# Nanobody design against an Actinomycetes acyl carrier protein

Target, acyl carrier protein from Actinomycetes: MIDEVERWILSAHPEIETLDPDVDLIEQRLIDSLRFVQFIVLLEKLCGSPIDVATLDIDSVRTLSAIQRTYFA

Starting nanobody binder, numbered sequentially along the chain: QVQLVQSGGGLVQAGGSLRLSCAASVRFSSILLMGWYRQAPGKQRELVADITRSGSIHYADSGKGRFTISRDNAKNTVYLQMNRLKPEDTAVYYCHALANYPSVEVAWGQGTQVTVSS

A model of the two together, with the target as the first chain:
Amino acid sequence: MIDEVERWILSAHPEIETLDPDVDLIEQRLIDSLRFVQFIVLLEKLCGSPIDVATLDIDSVRTLSAIQRTYFA
Amino acid sequence: QVQLVQSGGGLVQAGGSLRLSCAASVRFSSILLMGWYRQAPGKQRELVADITRSGSIHYADSGKGRFTISRDNAKNTVYLQMNRLKPEDTAVYYCHALANYPSVEVAWGQGTQVTVSS
């Protein structure tokens, strides 16, 4: 599941082969304003549960490690 | 909800300069990423420049070396200084922000026309 998230992020970044699981996805512009909603929809699909953006802790989605811990543990 | 209010823009001769402004309704501590996209007729919206909460700045190649993004934390405002403008810079420029206040939200400004005549 986390490998699918990584592939999706990198689909817009063909110059990058893999991501350090602790890289900040927002600071590095790997996820930006255009892709953010699609990213949340992807996470909901893969984890099988809705994600309520009203209560979302943004730090839970800032790195691949945090995503794996929060949604795919 | 986060509101972004844009100002600036207009018609300018090639080689000229314009400064765009975008004021946010929330403090920059609540904004993770803020900056500018543009959309020319018949084209997709493309990044121009942005700045993160930490102050990290990124420029797209099209304006690199001619455009400067900056922010005024006291006014919750980002600026885009555009120098040596070309007709190819003609587009609607949209301010954007990825924010968390009180919820995670993507906000867009209303758009500002920039027209560069030859």

However plausible they look, the structures and binding effects described here were computed, not measured.

## Step 1: L32G, R53L, S54T and L98V

With L32G, R53L, S54T and L98V made together, computed binding went down. The variant could not be placed reliably on the target, so its contacts are unknown.

In the starting binder, Leu32 in CDR1 lay against target Ile26 and Ile58, and Leu98 in CDR3 against target Ile26 and Phe36. In CDR2, Ser54 hydrogen-bonded to target Glu27, while Arg53 sat near the like-charged target Arg62. Shrinking both leucines may have weakened the hydrophobic packing, but no single substitution could be blamed. The starting sequence remained the working design.

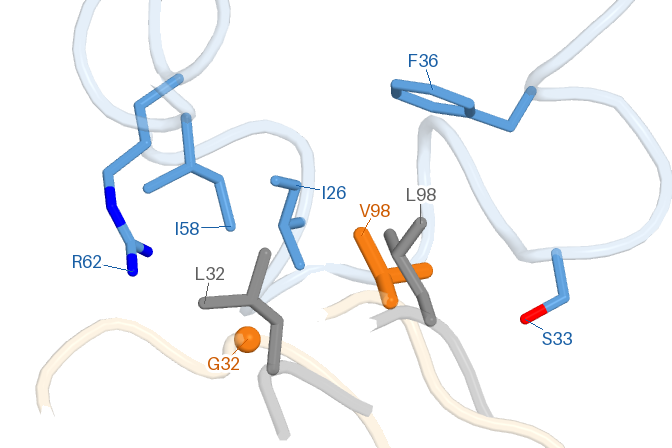
L98V and L32G near target Ile26, Phe36 and Ile58, with old side chains in gray, new ones in orange and target residues in blue. Dashes in these pictures mark polar contacts in a single prediction; only those that persist from model to model count as bonds in the text.

## Step 2: L32H

L32H on its own gave a far better predicted binder. The leucine had touched target Ile26 and Ile58; the histidine gave up Ile26, stayed against Ile58 and added a hydrogen bond to target Arg62. An imidazole ring offers both a flat packing face and a nitrogen that can accept a hydrogen bond, which probably suited this border between hydrophobic and charged surface.

CDR3 changed its contacts too. Binder Leu98 and Asn100 both settled against target Ile58, and Asn100 hydrogen-bonded to its backbone, while binder Ser103 left target Ala54. L32H was carried forward.

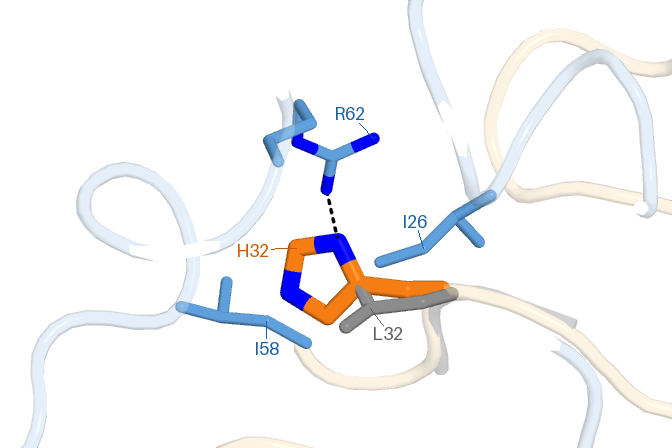
L32H with target Ile26, Ile58 and Arg62.

## Step 3: H58K

H58K, in CDR2, outperformed the working design in silico. Binder His58 had by then only grazed target Arg29, whereas the lysine packed against it. Both side chains are positive, so the gain presumably came from the reach of lysine's flexible carbon chain, which can lie along an arginine while its charged tip points away. The lysine was kept.

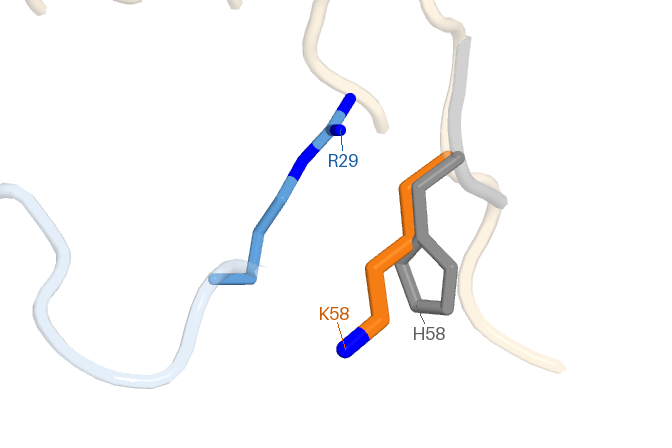
H58K beside target Arg29.

## Step 4: I51Q

I51Q left computed binding essentially unchanged. Isoleucine and glutamine alike made only marginal contact with target Arg29, suggesting that this CDR2 side chain contributed little to the interface. Binder Asn100 lost its packing against target Ile58, at no evident cost. The working design kept Ile51.

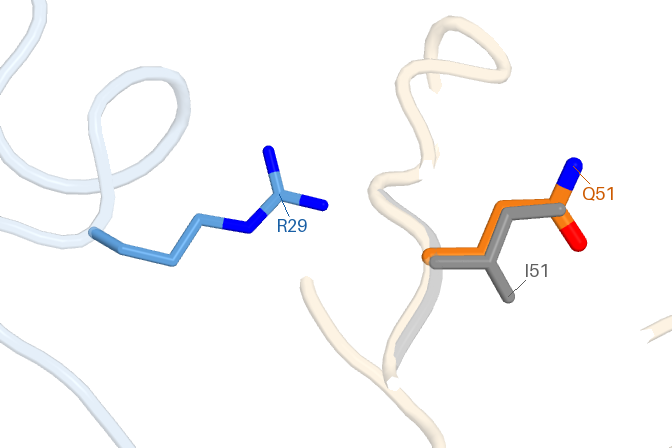
I51Q near target Arg29.

## Step 5: R53A

The R53A variant was a poorer predicted binder. Neither the arginine nor the alanine did more than brush target Glu27, so direct contacts did not explain the decline.

Elsewhere, binder Leu98 and Asn100 lost their hold on target Ile58, including the hydrogen bond to its backbone, while binder Thr52 gained contact with target Arg29 and binder Ser103 with target Ala54. The arginine may have supported the binding arrangement indirectly, and it was retained.

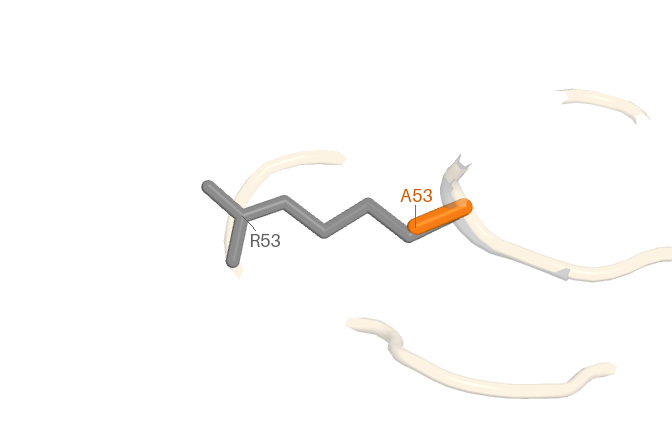
R53A, with no target residue close enough to be drawn.

## Step 6: D50W

Computed binding fell sharply with D50W, and no dependable model of the complex emerged. Binder Asp50, in CDR2, had formed a salt bridge with target Arg29 as well as a hydrogen bond involving the backbone. Tryptophan removed the negative charge and put a large ring in place of a short side chain, and either change could have disrupted the site. Asp50 stayed.

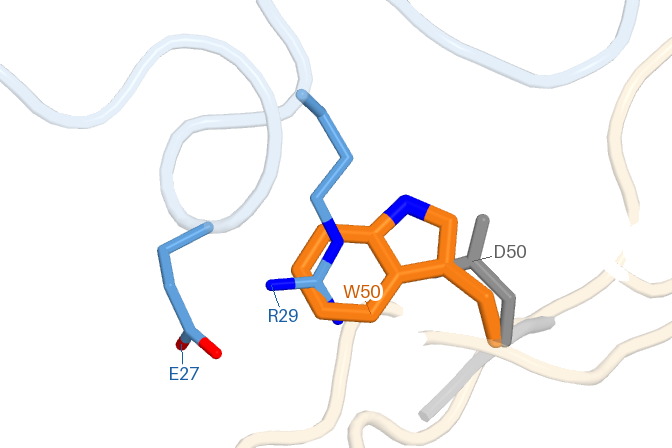
D50W near target Glu27 and Arg29, with the variant laid onto the earlier design's pose.

## Step 7: L33N

L33N underperformed in silico by a wide margin. Binder Leu33, in CDR1, had rested against target Asp32, but the asparagine lost that contact and merely skimmed target Ile26 and Arg29.

Backbone hydrogen bonds between binder Asp50 and target Arg29, and between binder Asn100 and target Ile58, also disappeared, as did the packing of Asn100. New contacts from binder Arg45 to target Leu34 and from binder Ser103 to target Ala54 did not compensate. Although it faced an acidic residue, the leucine seemed to be needed for its nonpolar bulk, and it was kept.

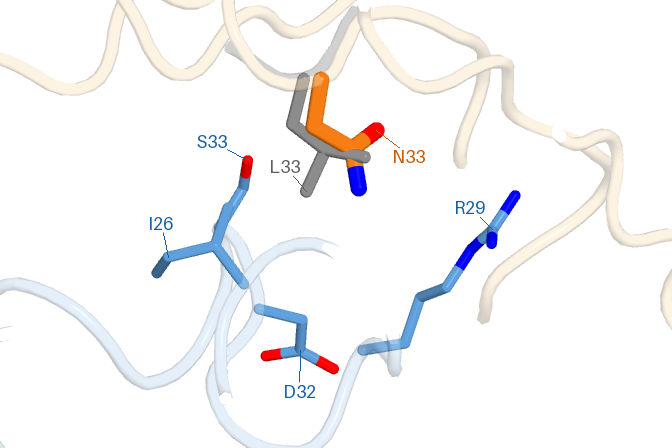
L33N among target Ile26, Arg29, Asp32 and Ser33.

## Step 8: F28L, I57T, P102G and S103G

Combining F28L, I57T, P102G and S103G raised computed binding. Binder position 28, in CDR1, had no consistent target contact before or after, and position 57, in CDR2, remained at the fringe of target Arg29. In CDR3, Pro102 and Ser103 had lightly touched the target loop running from Val53 to Leu56, and the glycines did much the same. Binder Asp50 lost its backbone hydrogen bond to target Arg29 but kept the salt bridge.

These contacts did not account for the gain. Paired glycines may have let CDR3 follow the target loop more comfortably, though no substitution was tested alone. All four entered the working design.

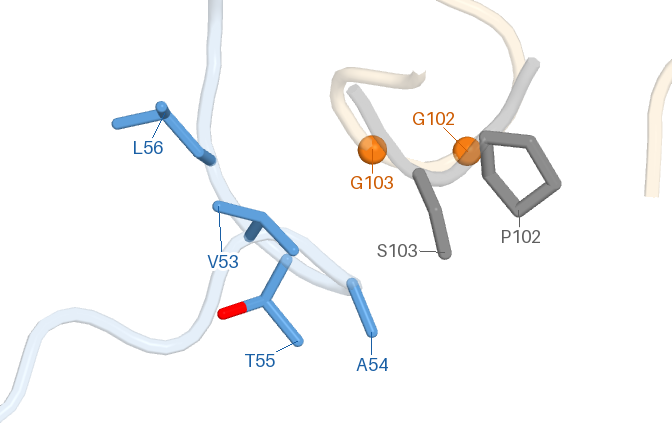
S103G and P102G alongside target Val53, Ala54, Thr55 and Leu56.

## Step 9: N100K

N100K lowered computed binding. In the working design, binder Asn100 packed against target Ile58 and hydrogen-bonded to the backbone of both Leu56 and Ile58. Lysine preserved only the packing, and binder Leu98 also lost touch with target Ile58.

Backbone hydrogen bonds appeared between binder Asp50 and target Arg29 and between binder Gly103 and target Ala54, but were not enough. A short amide can both donate and accept hydrogen bonds, which probably matched the exposed target backbone better than a long amine. Asn100 was retained.

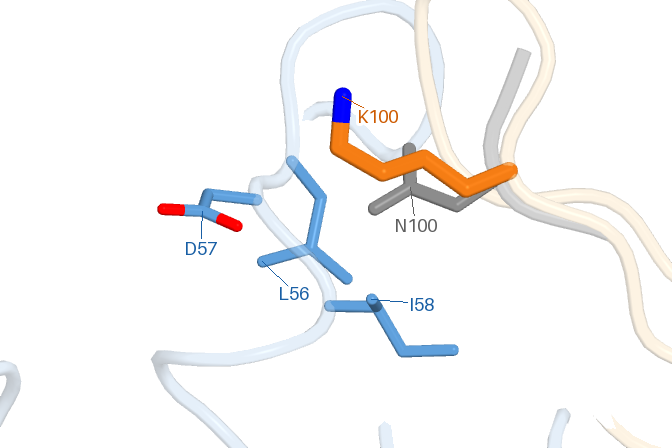
N100K next to target Leu56, Asp57 and Ile58.

## Step 10: H32D, D50E, K58D and G102H

The combination of H32D, D50E, K58D and G102H was a much poorer predicted binder, despite new salt bridges. Binder Asp32 paired with target Arg62 and touched target Ile26 and Ile58, while binder Asp58 paired with target Arg29. Binder Glu50, however, lost the salt bridge that the shorter aspartate had made to Arg29. Binder His102, like the glycine before it, stayed at the edge of target Ala54.

Hydrogen bonds from binder Tyr37, Ser56 and Asn100 to target Asp32, Arg29 and Ile58, respectively, were also lost, although binder Leu33 gained contact with target Ile26. The new charge pairs apparently could not offset the disturbed network. The cause could not be narrowed to one substitution, and none was adopted.

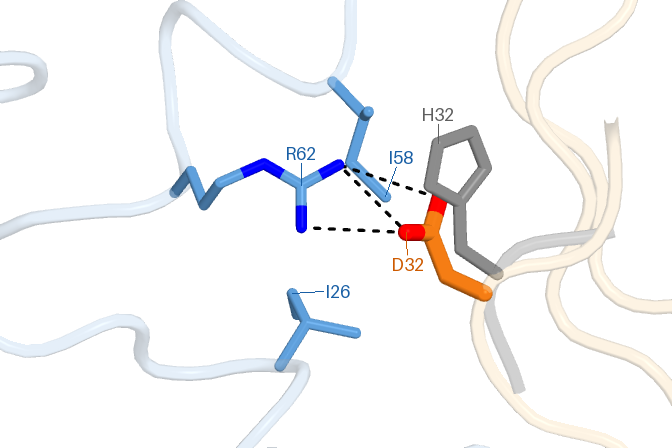
H32D with target Ile26, Ile58 and Arg62.

## Step 11: V106T

V106T underperformed the working design in silico. Binder Val106, in CDR3, had packed against target Ser33 and Phe36, and the threonine held only Phe36. A new backbone hydrogen bond between binder Val104 and target Leu56 did not make up the difference. Threonine has nearly the shape of valine, so the cost probably came from putting a hydroxyl where a methyl had fitted. The valine stayed.

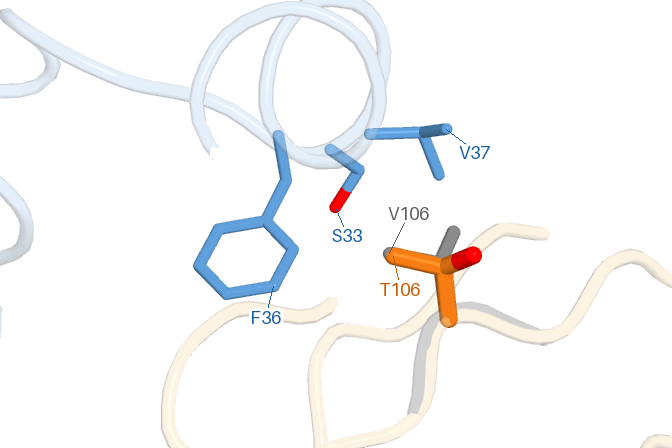
V106T near target Ser33, Phe36 and Val37.

## Step 12: G103Y

With G103Y, computed binding dropped steeply. Binder Gly103 had run lightly along target Val53 to Leu56. The tyrosine packed against target Ala54, but neighbouring binder Val104 lost its backbone hydrogen bond to target Val53. The ring, or the loss of glycine's backbone freedom, may have kept the two loops from approaching closely. Gly103 was kept.

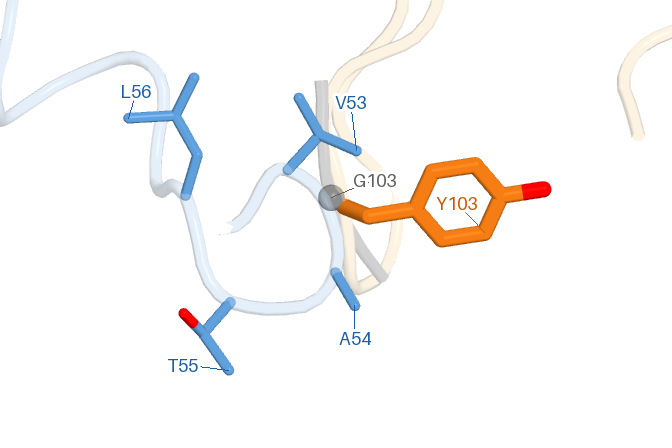
G103Y against the target loop from Val53 to Leu56.

## Step 13: T52H

T52H performed about as well as the working design in silico. Binder Thr52, in CDR2, had both packed against and hydrogen-bonded to target Glu27. Histidine gave up the hydrogen bond but touched target Ile26 as well as Glu27.

Binder Leu33 also gained contact with target Ile26 and Arg29, and binder Asp50 recovered its backbone hydrogen bond to Arg29. These gains may have balanced the loss. The threonine remained.

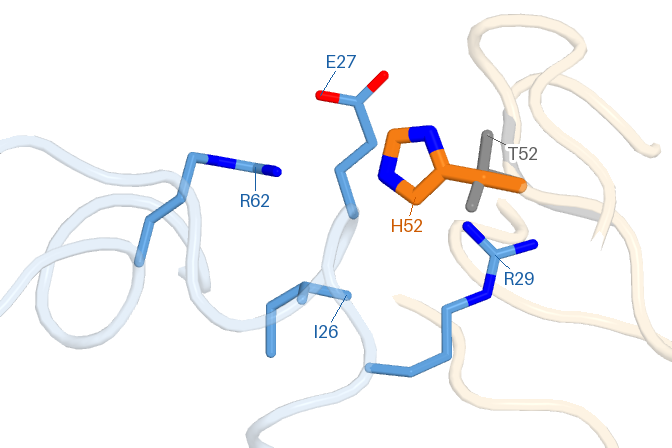
T52H with target Ile26, Glu27, Arg29 and Arg62.

## Step 14: S54A, K58D, G103F and V106Q

Together, S54A, K58D, G103F and V106Q sent computed binding far down, leaving no trustworthy pose. Alanine removed the binder hydroxyl that had bonded to target Glu27, and aspartate replaced the lysine lying along target Arg29. In CDR3, phenylalanine put a ring at position 103, as in step 12, and glutamine made position 106 polar beside target Phe36. Any of these could have contributed, and all were discarded.

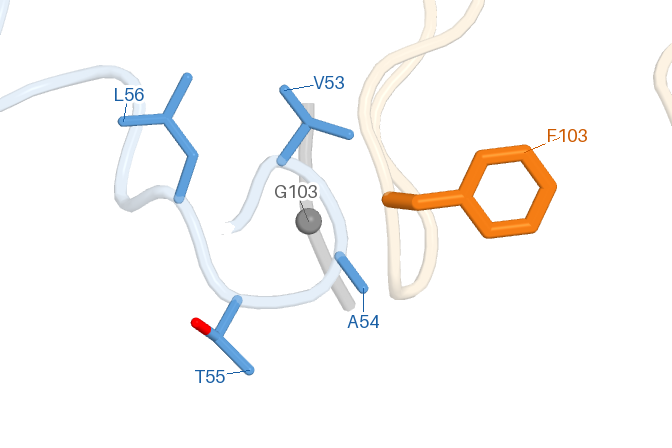
G103F near target Val53, Ala54, Thr55 and Leu56.

## Step 15: V106M

V106M produced a far poorer predicted binder. The methionine kept valine's contacts with target Ser33 and Phe36 and reached on to target Val37, but other parts of the interface loosened. Binder Tyr37 lost its hydrogen bond to target Asp32, binder Leu98 left target Ile26, and binder Trp108 left target Ser33.

The longer side chain may have wedged the surfaces apart. Taken with the threonine result, this suggested that the site favored a residue both compact and nonpolar. Val106 was retained.

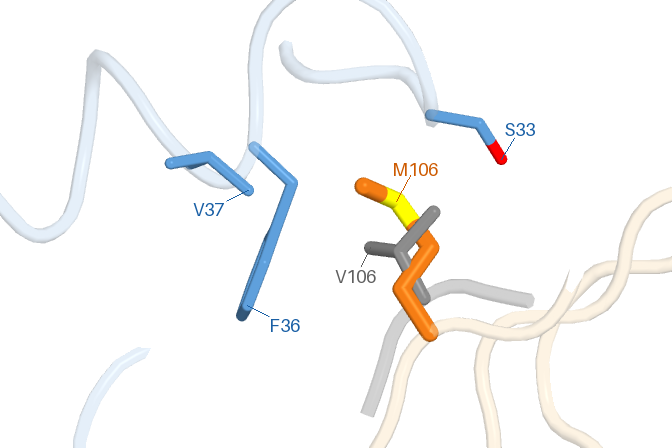
V106M against target Ser33, Phe36 and Val37.

## Step 16: N100I

Computed binding went down with N100I. Like lysine, isoleucine still packed against target Ile58 but could not reproduce asparagine's hydrogen bonds to the target backbone. Binder Leu98 also lost contact with target Ile26 and Ile58, while binder Gly103 gained a backbone hydrogen bond with target Ala54. That both a charged and a hydrophobic replacement fell short pointed to the amide as the useful feature. Asn100 stayed.

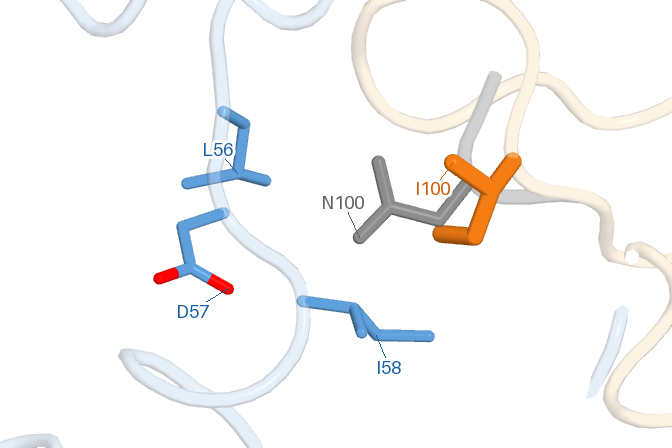
N100I beside target Leu56, Asp57 and Ile58.

## Step 17: T52Q, S54T, N100F and G103Y

The variant carrying T52Q, S54T, N100F and G103Y underperformed severely in silico, and its position on the target was too uncertain to read contacts from. It altered both CDR2 residues that had hydrogen-bonded to target Glu27, removed the Asn100 amide and placed rings next to the target loop. G103Y had been very costly alone and may have been so again, but the share of each substitution was unknown. The working design was unchanged.

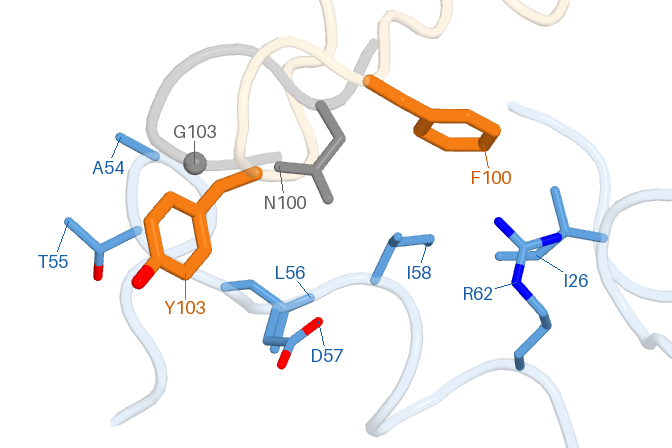
N100F and G103Y near target Ala54, Thr55, Leu56, Asp57 and Ile58.

## Step 18: T57Y

T57Y made no appreciable difference to computed binding. The tyrosine, like the threonine, had only slight contact with target Arg29, suggesting that this CDR2 position had room to spare. Binder Leu33 gained packing against that arginine and binder Asp50 regained its backbone hydrogen bond to it, with no clear benefit. Thr57 was kept.

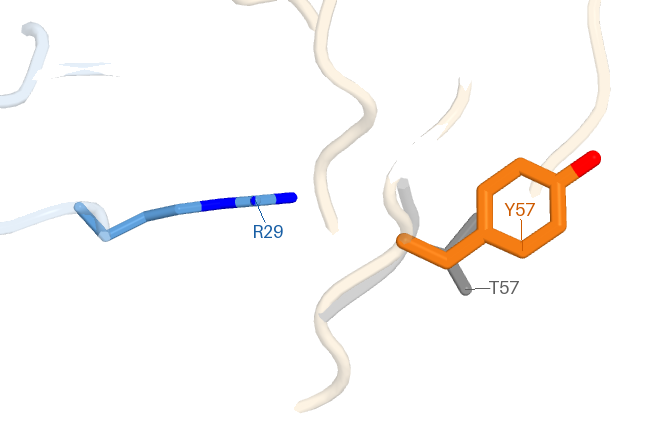
T57Y near target Arg29.

## Step 19: I51Q

I51Q, now made on the working design from step 8, again left computed binding level. Both side chains stayed at the margin of target Arg29. The same extra contacts from binder Leu33 and Asp50 appeared as in step 18, which suggested that they came and went with little consequence. The substitution was not adopted.

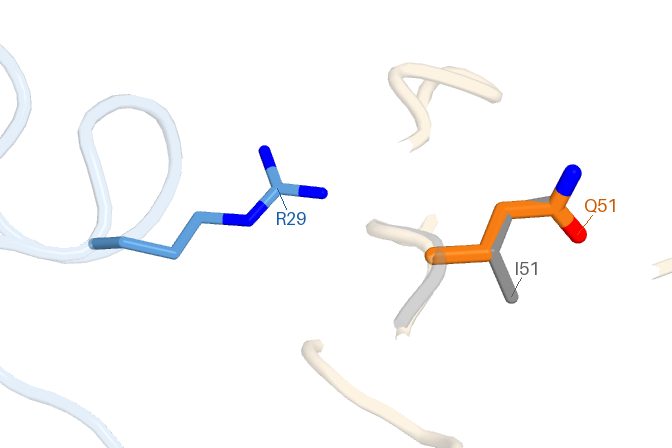
I51Q beside target Arg29.

## The resulting design

The best design was the one from step 8, carrying F28L, L32H, I57T, H58K, P102G and S103G. It was a far better predicted binder than the starting nanobody, and its interface was modelled with confidence.

Final sequence: QVQLVQSGGGLVQAGGSLRLSCAASVRLSSIHLMGWYRQAPGKQRELVADITRSGSTKYADSGKGRFTISRDNAKNTVYLQMNRLKPEDTAVYYCHALANYGGVEVAWGQGTQVTVSS

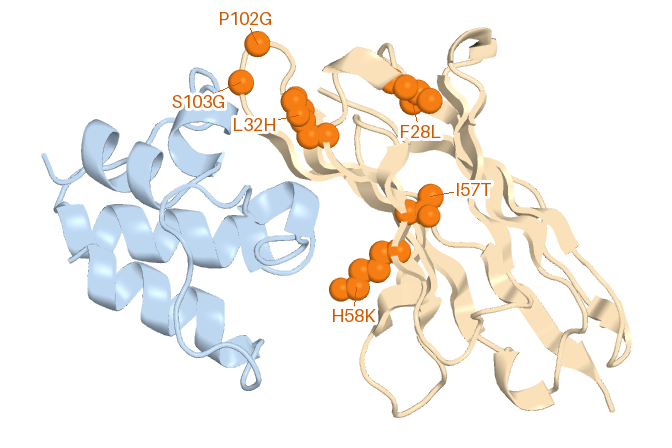
The whole final complex, with the target in pale blue, the binder in pale orange and side chains that differ from the start as orange spheres.

## What the predictions favor

The predictions favored nonpolar packing over target Ile26, Phe36, Leu56 and Ile58, supplied by binder Leu98, Val104 and Val106. At position 106, valine did better than either a polar or a longer residue. Beside this patch, binder His32 combined packing on target Ile58 with a hydrogen bond to Arg62, and gave the largest predicted gain.

Along the target backbone from Val53 to Ile58, the models favored a close CDR3 approach, with an amide at binder position 100, a backbone hydrogen bond from Val104 and glycine rather than an aromatic ring at 103.

Target Arg29 was best served by binder Asp50 for the salt bridge, Ser56 for hydrogen bonding and Lys58 for packing. Binder Thr52 and Ser54 met target Glu27, although histidine was tolerated at 52. Binder Leu33, Tyr37, His96 and Trp108 covered target Asp32, Ser33 and Leu34, with Leu33 preferred to asparagine; the other three were never varied.

Binder positions 51 and 57 accepted the replacements tried, whereas Arg53 mattered despite having little direct contact. The predictions argued against bulk at positions 50, 103 and 106, and against gaining a new contact or salt bridge at the expense of the surrounding hydrogen bonds and packing.